# Designing an antibody against an RNA polymerase subunit

The target is the 14K subunit of DNA-directed RNA polymerases I and III from Encephalitozoon cuniculi.

Target sequence: MSKEPRIKILNGQTVQVRKEDHTIMNPLRWCIGKNFTGEKVELVGYTIPHPSDDISNITIQLCDESLQTPPNLLKKLVEGLECMEAIGAKIASEIERSKGGFNK

Starting antibody Fv, numbered sequentially along each chain: VH: QVQLQQPGAELVQPGTSVRLSCKASGYTSTIKSAHWVKQRPGQGLEWIGEIYPLIDLVNYNEKFKTKATLTVDKSSSTAYMQLSSLTSEDSAVYYCTRIFPIVGAFYYWGQGTLVTVSA VL: DIQMTQSPASLSASVGETVTITCRASGNIDGQVAWYQQKQGKSPQLLVYNDDDLADGVPSRFSGSESGTQYSLKINSLQPEDFGSYYCQHIRHDRWTFGSGTKLELK

Structure prediction before any mutation:
Amino acid sequence: MSKEPRIKILNGQTVQVRKEDHTIMNPLRWCIGKNFTGEKVELVGYTIPHPSDDISNITIQLCDESLQTPPNLLKKLVEGLECMEAIGAKIASEIERSKGGFNK
Amino acid sequence: QVQLQQPGAELVQPGTSVRLSCKASGYTSTIKSAHWVKQRPGQGLEWIGEIYPLIDLVNYNEKFKTKATLTVDKSSSTAYMQLSSLTSEDSAVYYCTRIFPIVGAFYYWGQGTLVTVSA
Amino acid sequence: DIQMTQSPASLSASVGETVTITCRASGNIDGQVAWYQQKQGKSPQLLVYNDDDLADGVPSRFSGSESGTQYSLKINSLQPEDFGSYYCQHIRHDRWTFGSGTKLELK
């Protein structure tokens, strides 16, 4: 059985994500930093402090410090993940739209 | 490519409760967030609240905090809003809506449920 | 809390005219605004997001703009299908505040 949670809140602006590296963390950081929706992010970044530990730390600083709470931190993660899904869906839709070109 | 299906109408008695449903379908039907909007006849749009079921987060417009209760059944891809202690002021169309994340605005709308609280 | 003051409340115009609807935010806030069209008996439809980006399928006769705390939706050369209600919305800070609406009627 798993002894460690995949998601752990380290402080008011940093979440630890286990079993993830640049492959997920970089596009997630990008999505959160684009500020598509929700509370505005001033700064987002991630580190992989010890690559052998299979851990990434993502730090999200909101422009409004009064909203810098653990629930809102996790909300930004969910919003970022939804953005990644939407990009995939958009690309799939564009592939579908391009079918006419393939027949030539 | 999310479709949001709502029942068309509900006729209810004053003082009772009603639970409105919003079923998501399409390319990705998993509900990570949902929003609800009220519109009284001939009136504008009012945001009621949002729900993020994965993180157990519900945010309400203060006006609706004691009126509405938002839930999601992930297995059926259905969002719910319960309206309690119904009065004639609650007679309205209620929309479920979702953000398209890279647009940041309410792109997906249900057709709305007309709630009529009988006199 | 941010309030969105929308004007005019109603507007009569003829096909082919150009109209502008405005929305003023109550405070100095770096916000994005969306605009929605609602035809009678139908759900709202997104027209503009991020102040001036058109949603998919929206004709180029629609345009959005921003100046300070004032946001505008312009409709060039009105068509019969453009009559209905229009709402602005502020989409920052999880407040989802709508303007009061503008009913655009055929003269």

All structures and outcomes here come from computed predictions, not from binding measurements.

## The heavy-chain loops and the target's helical surface

Heavy-chain I55M + light-chain W96Q is flagged for a large predicted loss of affinity. Heavy-chain I55 rests against target L74, K75 and V78, while light-chain W96 only grazes target T37. Flexible methionine may fit less snugly than branched isoleucine, but the mutant has no reliable pose to show which mutation matters.

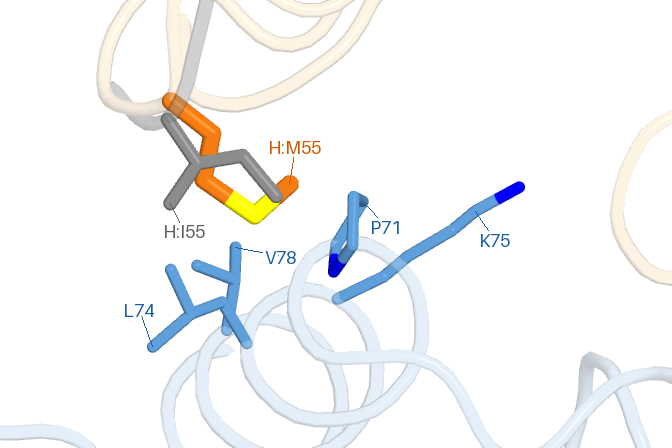
Heavy-chain I55M beside target L74, K75 and V78, with the old side chain gray, the new one orange and target residues blue. Each close-up shows one of several predicted models, with close polar atoms joined by dashes; a bond that most other predictions lack is treated as absent in the text.

Binding after heavy-chain K32V + I102P is predicted to be weaker. Valine still touches target E82 but cannot keep lysine's salt bridge to target E85. Proline trades isoleucine's hydrophobic contacts with target F36 and I87 for one with A86, and heavy-chain S33 loses its hydrogen bond to target E82.

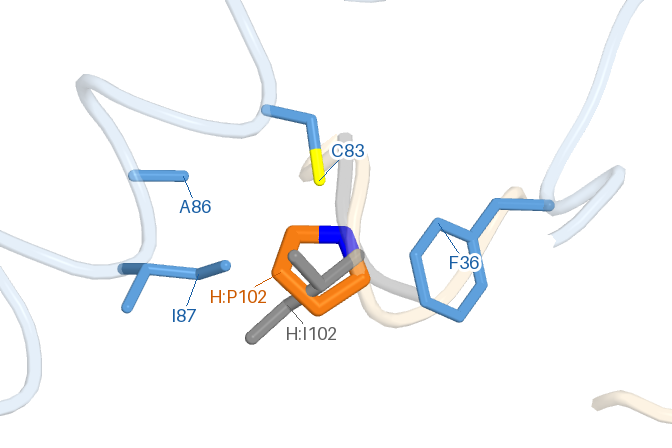
Heavy-chain I102P beside target F36, C83, A86 and I87.

With heavy-chain I55L + light-chain D56R, the binder is expected to bind less avidly. Leucine keeps isoleucine's partners, but arginine replaces a salt bridge to target K90 with a positive charge near target K90 and R97. Repulsion is a plausible cause, although heavy-chain Y27 also loses contact with target A89.

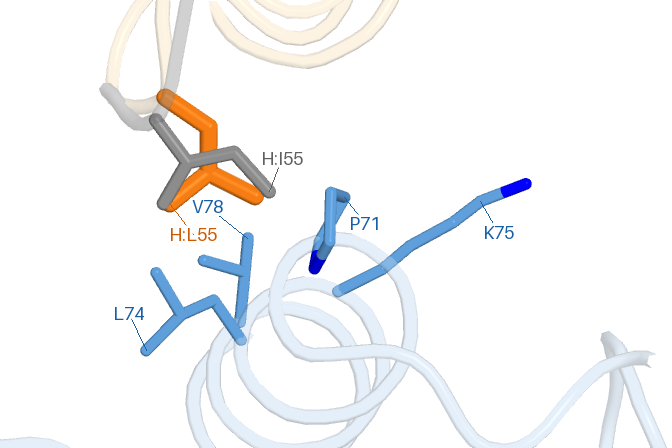
Heavy-chain I55L beside target L74, K75 and V78.

With heavy-chain I102L + light-chain I91H in place, the target is predicted to be engaged better than by the starting design. Leucine retains target F36 and I87 and also reaches C83 and A86, probably filling this hydrophobic patch more fully. The histidine makes no lasting contact, where isoleucine brushed target G38. The gain comes despite losing the heavy-chain S33 hydrogen bond and the light-chain D56 salt bridge. Both mutations are carried forward in the best design so far.

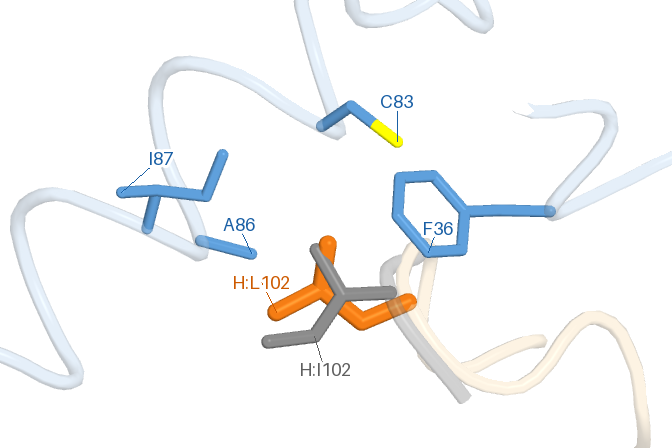
Heavy-chain I102L beside target F36, C83, A86 and I87.

Upon heavy-chain I55R + L57Q, the complex is predicted to form far less readily. Both original side chains lie against target K75, whose long stem offers a nonpolar surface. Polar replacements may suit it poorly, and arginine could repel its charged tip, but no dependable pose emerges to check this.

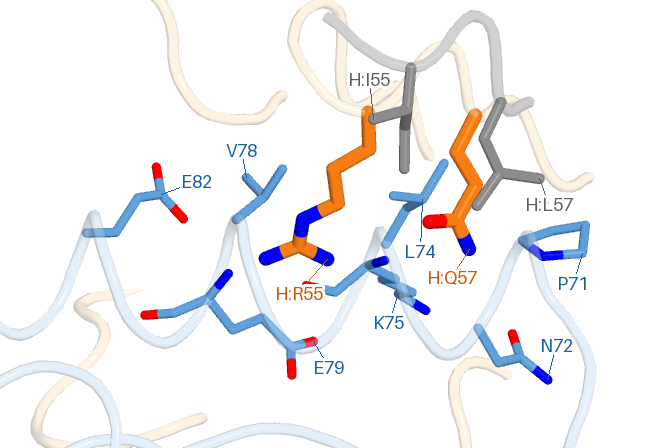
Heavy-chain I55R + L57Q laid onto the earlier design's pose, near target L74, K75, V78 and E79.

Heavy-chain K32Y + L102R is flagged as leaving predicted affinity about unchanged. Tyrosine swaps the salt bridge to target E85 for a hydrogen bond and spreads over target V78, L81 and E82. Heavy-chain T28 also gains a hydrogen bond to target E85. Arginine keeps target F36, C83 and I87 but loses A86. Gains and losses may cancel, and neither mutation is kept.

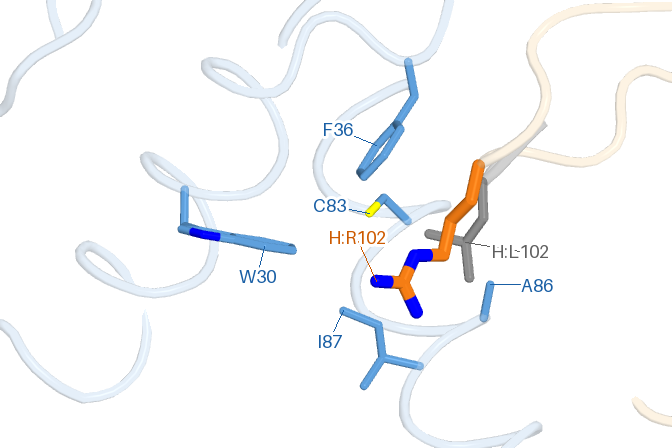
Heavy-chain L102R beside target W30, F36, C83, A86 and I87.

Binding after heavy-chain I55P + F100V is predicted to be much weaker. Proline no longer reaches target V78, and valine loses phenylalanine's glancing contacts with target T37 and A86. Heavy-chain Y52 and Y27 also let go of target V78 and A89, respectively. Heavy-chain L54 picks up target V78, apparently without making up the difference.

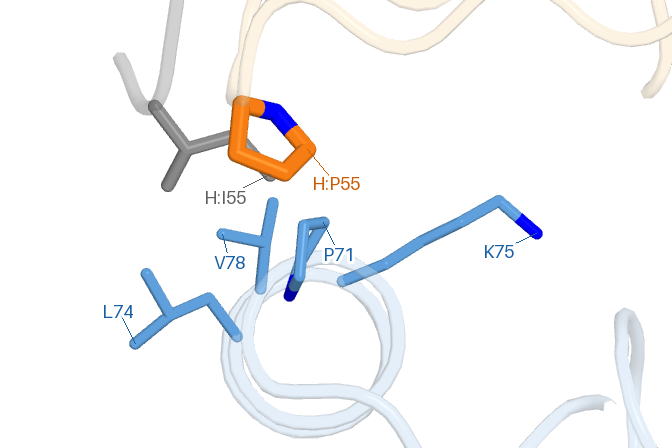
Heavy-chain I55P beside target L74, K75 and V78.

## The target's N35–K40 loop and the neighbouring helix

With heavy-chain Y27N + G104H, the binder is expected to bind far less avidly. The tyrosine lies against target A89, and the glycine makes a backbone-to-backbone hydrogen bond with target F36. Such a close approach may leave no room for a side chain, though the mutant's pose is too uncertain to tell.

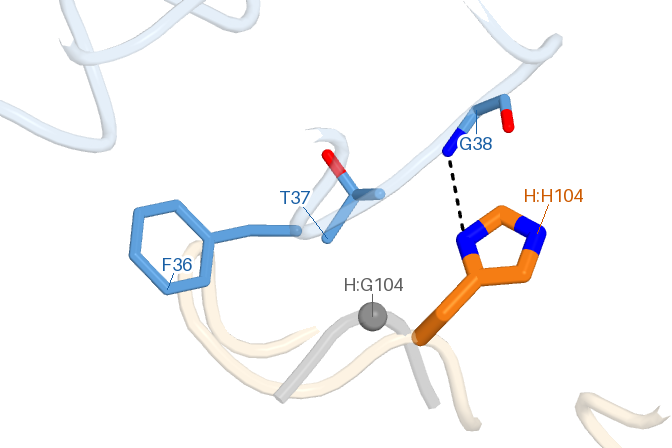
Heavy-chain G104H beside target F36, T37 and G38.

With heavy-chain F100L + light-chain R92E in place, predicted engagement is worse than for the best design so far. The original residues make only faint contacts, and neither replacement holds any. Glutamate near target E39 could be repelled, but the contacts explain little here.

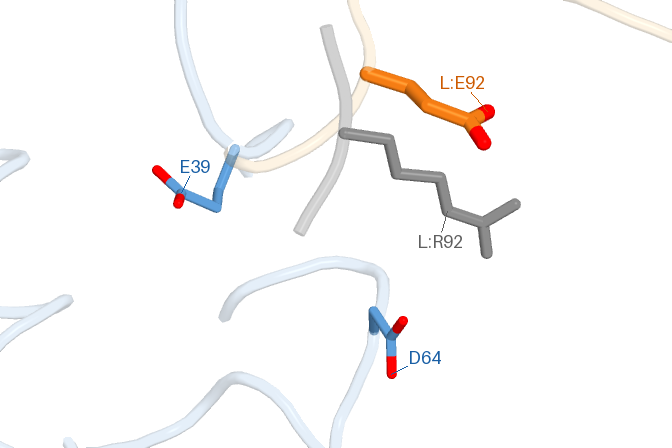
Light-chain R92E near target E39 and D64.

Upon heavy-chain I31R + F100H, the complex is predicted to form more readily. The contacts do not explain why: heavy-chain position 31 has no steady partner before or after, and histidine merely skims target A86. Heavy-chain Y27 and Y52 even lose their contacts with target A89 and V78, respectively. Both mutations join the best design so far.

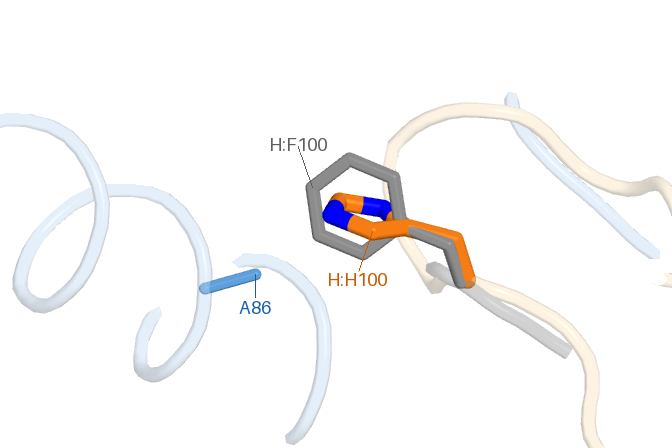
Heavy-chain F100H near target A86.

Heavy-chain S33Y + light-chain R92T is flagged for a predicted loss of affinity. In the best design so far, light-chain R92 hydrogen-bonds to the backbone of target N35 and G38 and leans on N35 and K40. The short threonine only brushes target G38. This loss probably outweighs the tyrosine's closer contact with target E82.

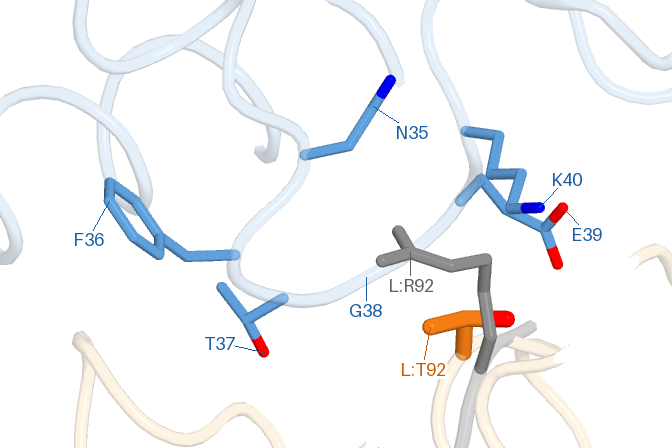
Light-chain R92T beside the target loop from N35 to K40.

## The hydrophobic patches around target F36 and V78

Binding after heavy-chain L54I + L102V is predicted to be weaker. Heavy-chain position 54 grazes target V78 either way. Valine, however, keeps only target F36 and gives up C83, A86 and I87, which suggests it is too short to span the patch.

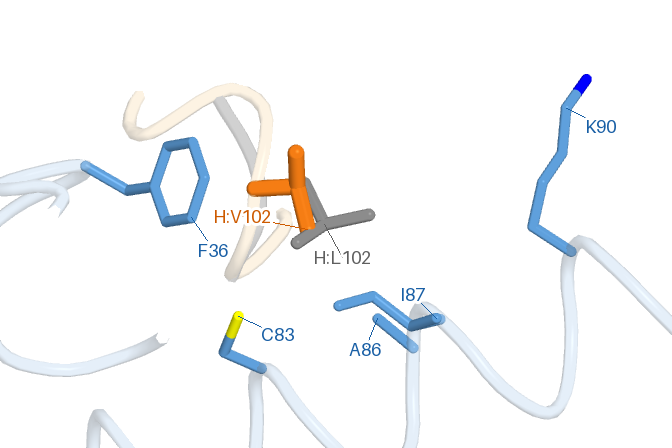
Heavy-chain L102V beside target F36, C83, A86 and I87.

With heavy-chain I55T + L102K, the binder is expected to bind much less avidly. The small, polar threonine holds only target L74, losing K75 and V78, while lysine loses target A86 and I87. Although heavy-chain L54 settles onto target V78, thinning both hydrophobic patches at once probably explains the large drop.

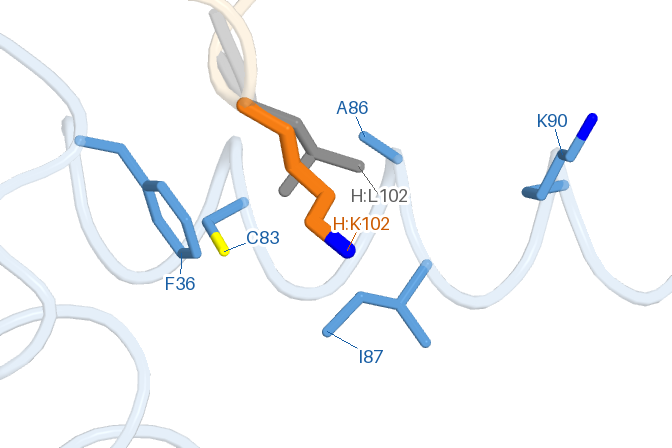
Heavy-chain L102K beside target F36, C83, A86, I87 and K90.

With heavy-chain I99M + L102F in place, the model has the target engaged less well than by the best design so far. Phenylalanine touches the same residues as leucine, methionine loses a faint contact with target T37, and light-chain R92 stops packing against target N35. The rigid ring may fit awkwardly, but these small changes give no clear explanation.

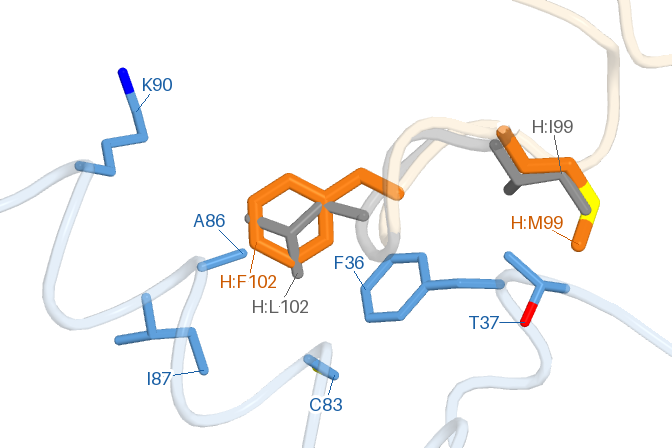
Heavy-chain L102F + I99M beside target F36, T37, C83, A86 and I87.

## Charged side chains across the interface

Upon heavy-chain K32H + light-chain D30N, the complex is predicted to form less readily. Histidine touches target E82 and hydrogen-bonds to target E85 in place of the salt bridge. Neutral asparagine gives up the salt bridge to target K40, and light-chain R92 loosens its hold on target N35, G38 and K40. Since tyrosine replaced heavy-chain K32 in a mutant with no net loss, the weakened grip on the loop may matter more.

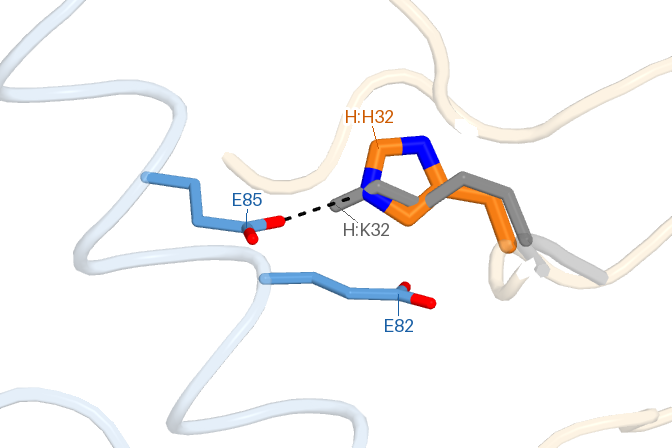
Heavy-chain K32H beside target E82 and E85.

Heavy-chain I55Y + L102R is flagged for a large predicted drop in affinity. Both hydrophobic anchors are replaced, and no trustworthy pose results. Because heavy-chain L102R was tolerated alongside K32Y, suspicion falls on the bulky tyrosine at target L74, K75 and V78, though no mutant tests it alone.

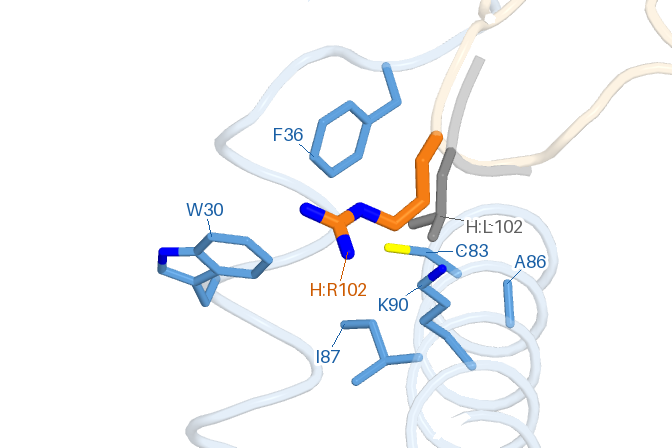
Heavy-chain L102R beside target W30, F36, C83, A86 and I87.

Binding after light-chain Q32R + D94G is predicted to be stronger. Glutamine had no steady partner, whereas arginine hydrogen-bonds to the backbone of target N35, T37 and G38 and lies against K40, despite their like charges. It seems to take over from light-chain R92, which loses its bonds to that backbone. Glycine gives up a salt bridge to target K75, but removes a negative charge near target E39 and makes a backbone hydrogen bond to it. Light-chain D30 and H91 also gain contacts with target K40 and G38, respectively. Both mutations are kept.

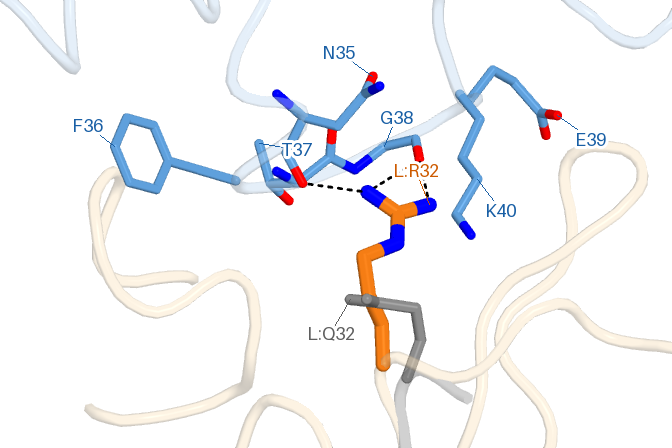
Light-chain Q32R beside target N35, T37, G38 and K40.

## What the predictions favor

The best design overall carries heavy-chain I31R + F100H + I102L and light-chain Q32R + I91H + D94G. It is predicted to bind far better than the starting design, with a confidently modelled interface.

Final sequence: VH: QVQLQQPGAELVQPGTSVRLSCKASGYTSTRKSAHWVKQRPGQGLEWIGEIYPLIDLVNYNEKFKTKATLTVDKSSSTAYMQLSSLTSEDSAVYYCTRIHPLVGAFYYWGQGTLVTVSA VL: DIQMTQSPASLSASVGETVTITCRASGNIDGRVAWYQQKQGKSPQLLVYNDDDLADGVPSRFSGSESGTQYSLKINSLQPEDFGSYYCQHHRHGRWTFGSGTKLELK

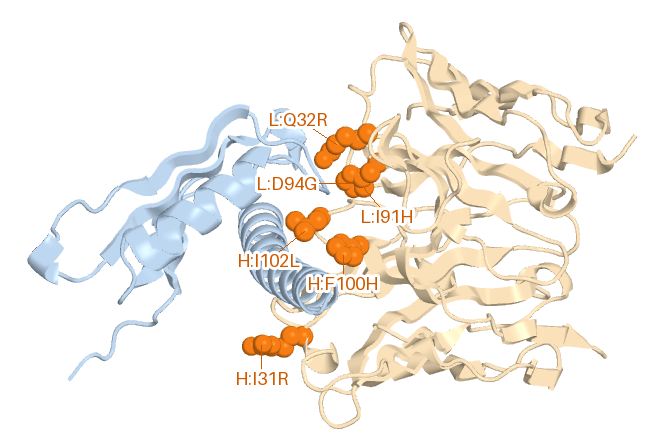
The final complex, with the target pale blue, the binder pale orange and side chains that differ from the start as orange spheres.

Every mutation was tested in a pair, so preferences at single positions remain inferences. The predictions favor two medium-sized aliphatic anchors. Heavy-chain I55 covers target L74, K75 and V78, and heavy-chain L102 spans target F36, C83, A86 and I87, with heavy-chain P101 alongside. Every mutant replacing heavy-chain I55 fares worse. At heavy-chain 102, mutants with proline, valine, lysine or phenylalanine lose ground, and arginine at best breaks even.

Around these anchors, the predictions favor complementary charges: heavy-chain K32 against target E85, and heavy-chain E50 against target K75, whose side chain is flanked by heavy-chain Y52 and L57. At the target's N35–K40 loop, they favor a long hydrogen-bond donor that reaches the backbone, as light-chain R32 does. Light-chain D30, H91, H93 and G94 complete the hold on this loop, with H93 also hydrogen-bonding to target D64.

The changes to avoid are those that shrink or crowd either anchor, add a side chain at heavy-chain G104, place acidic groups beside target E39, or remove bonds to the loop's backbone without replacing them.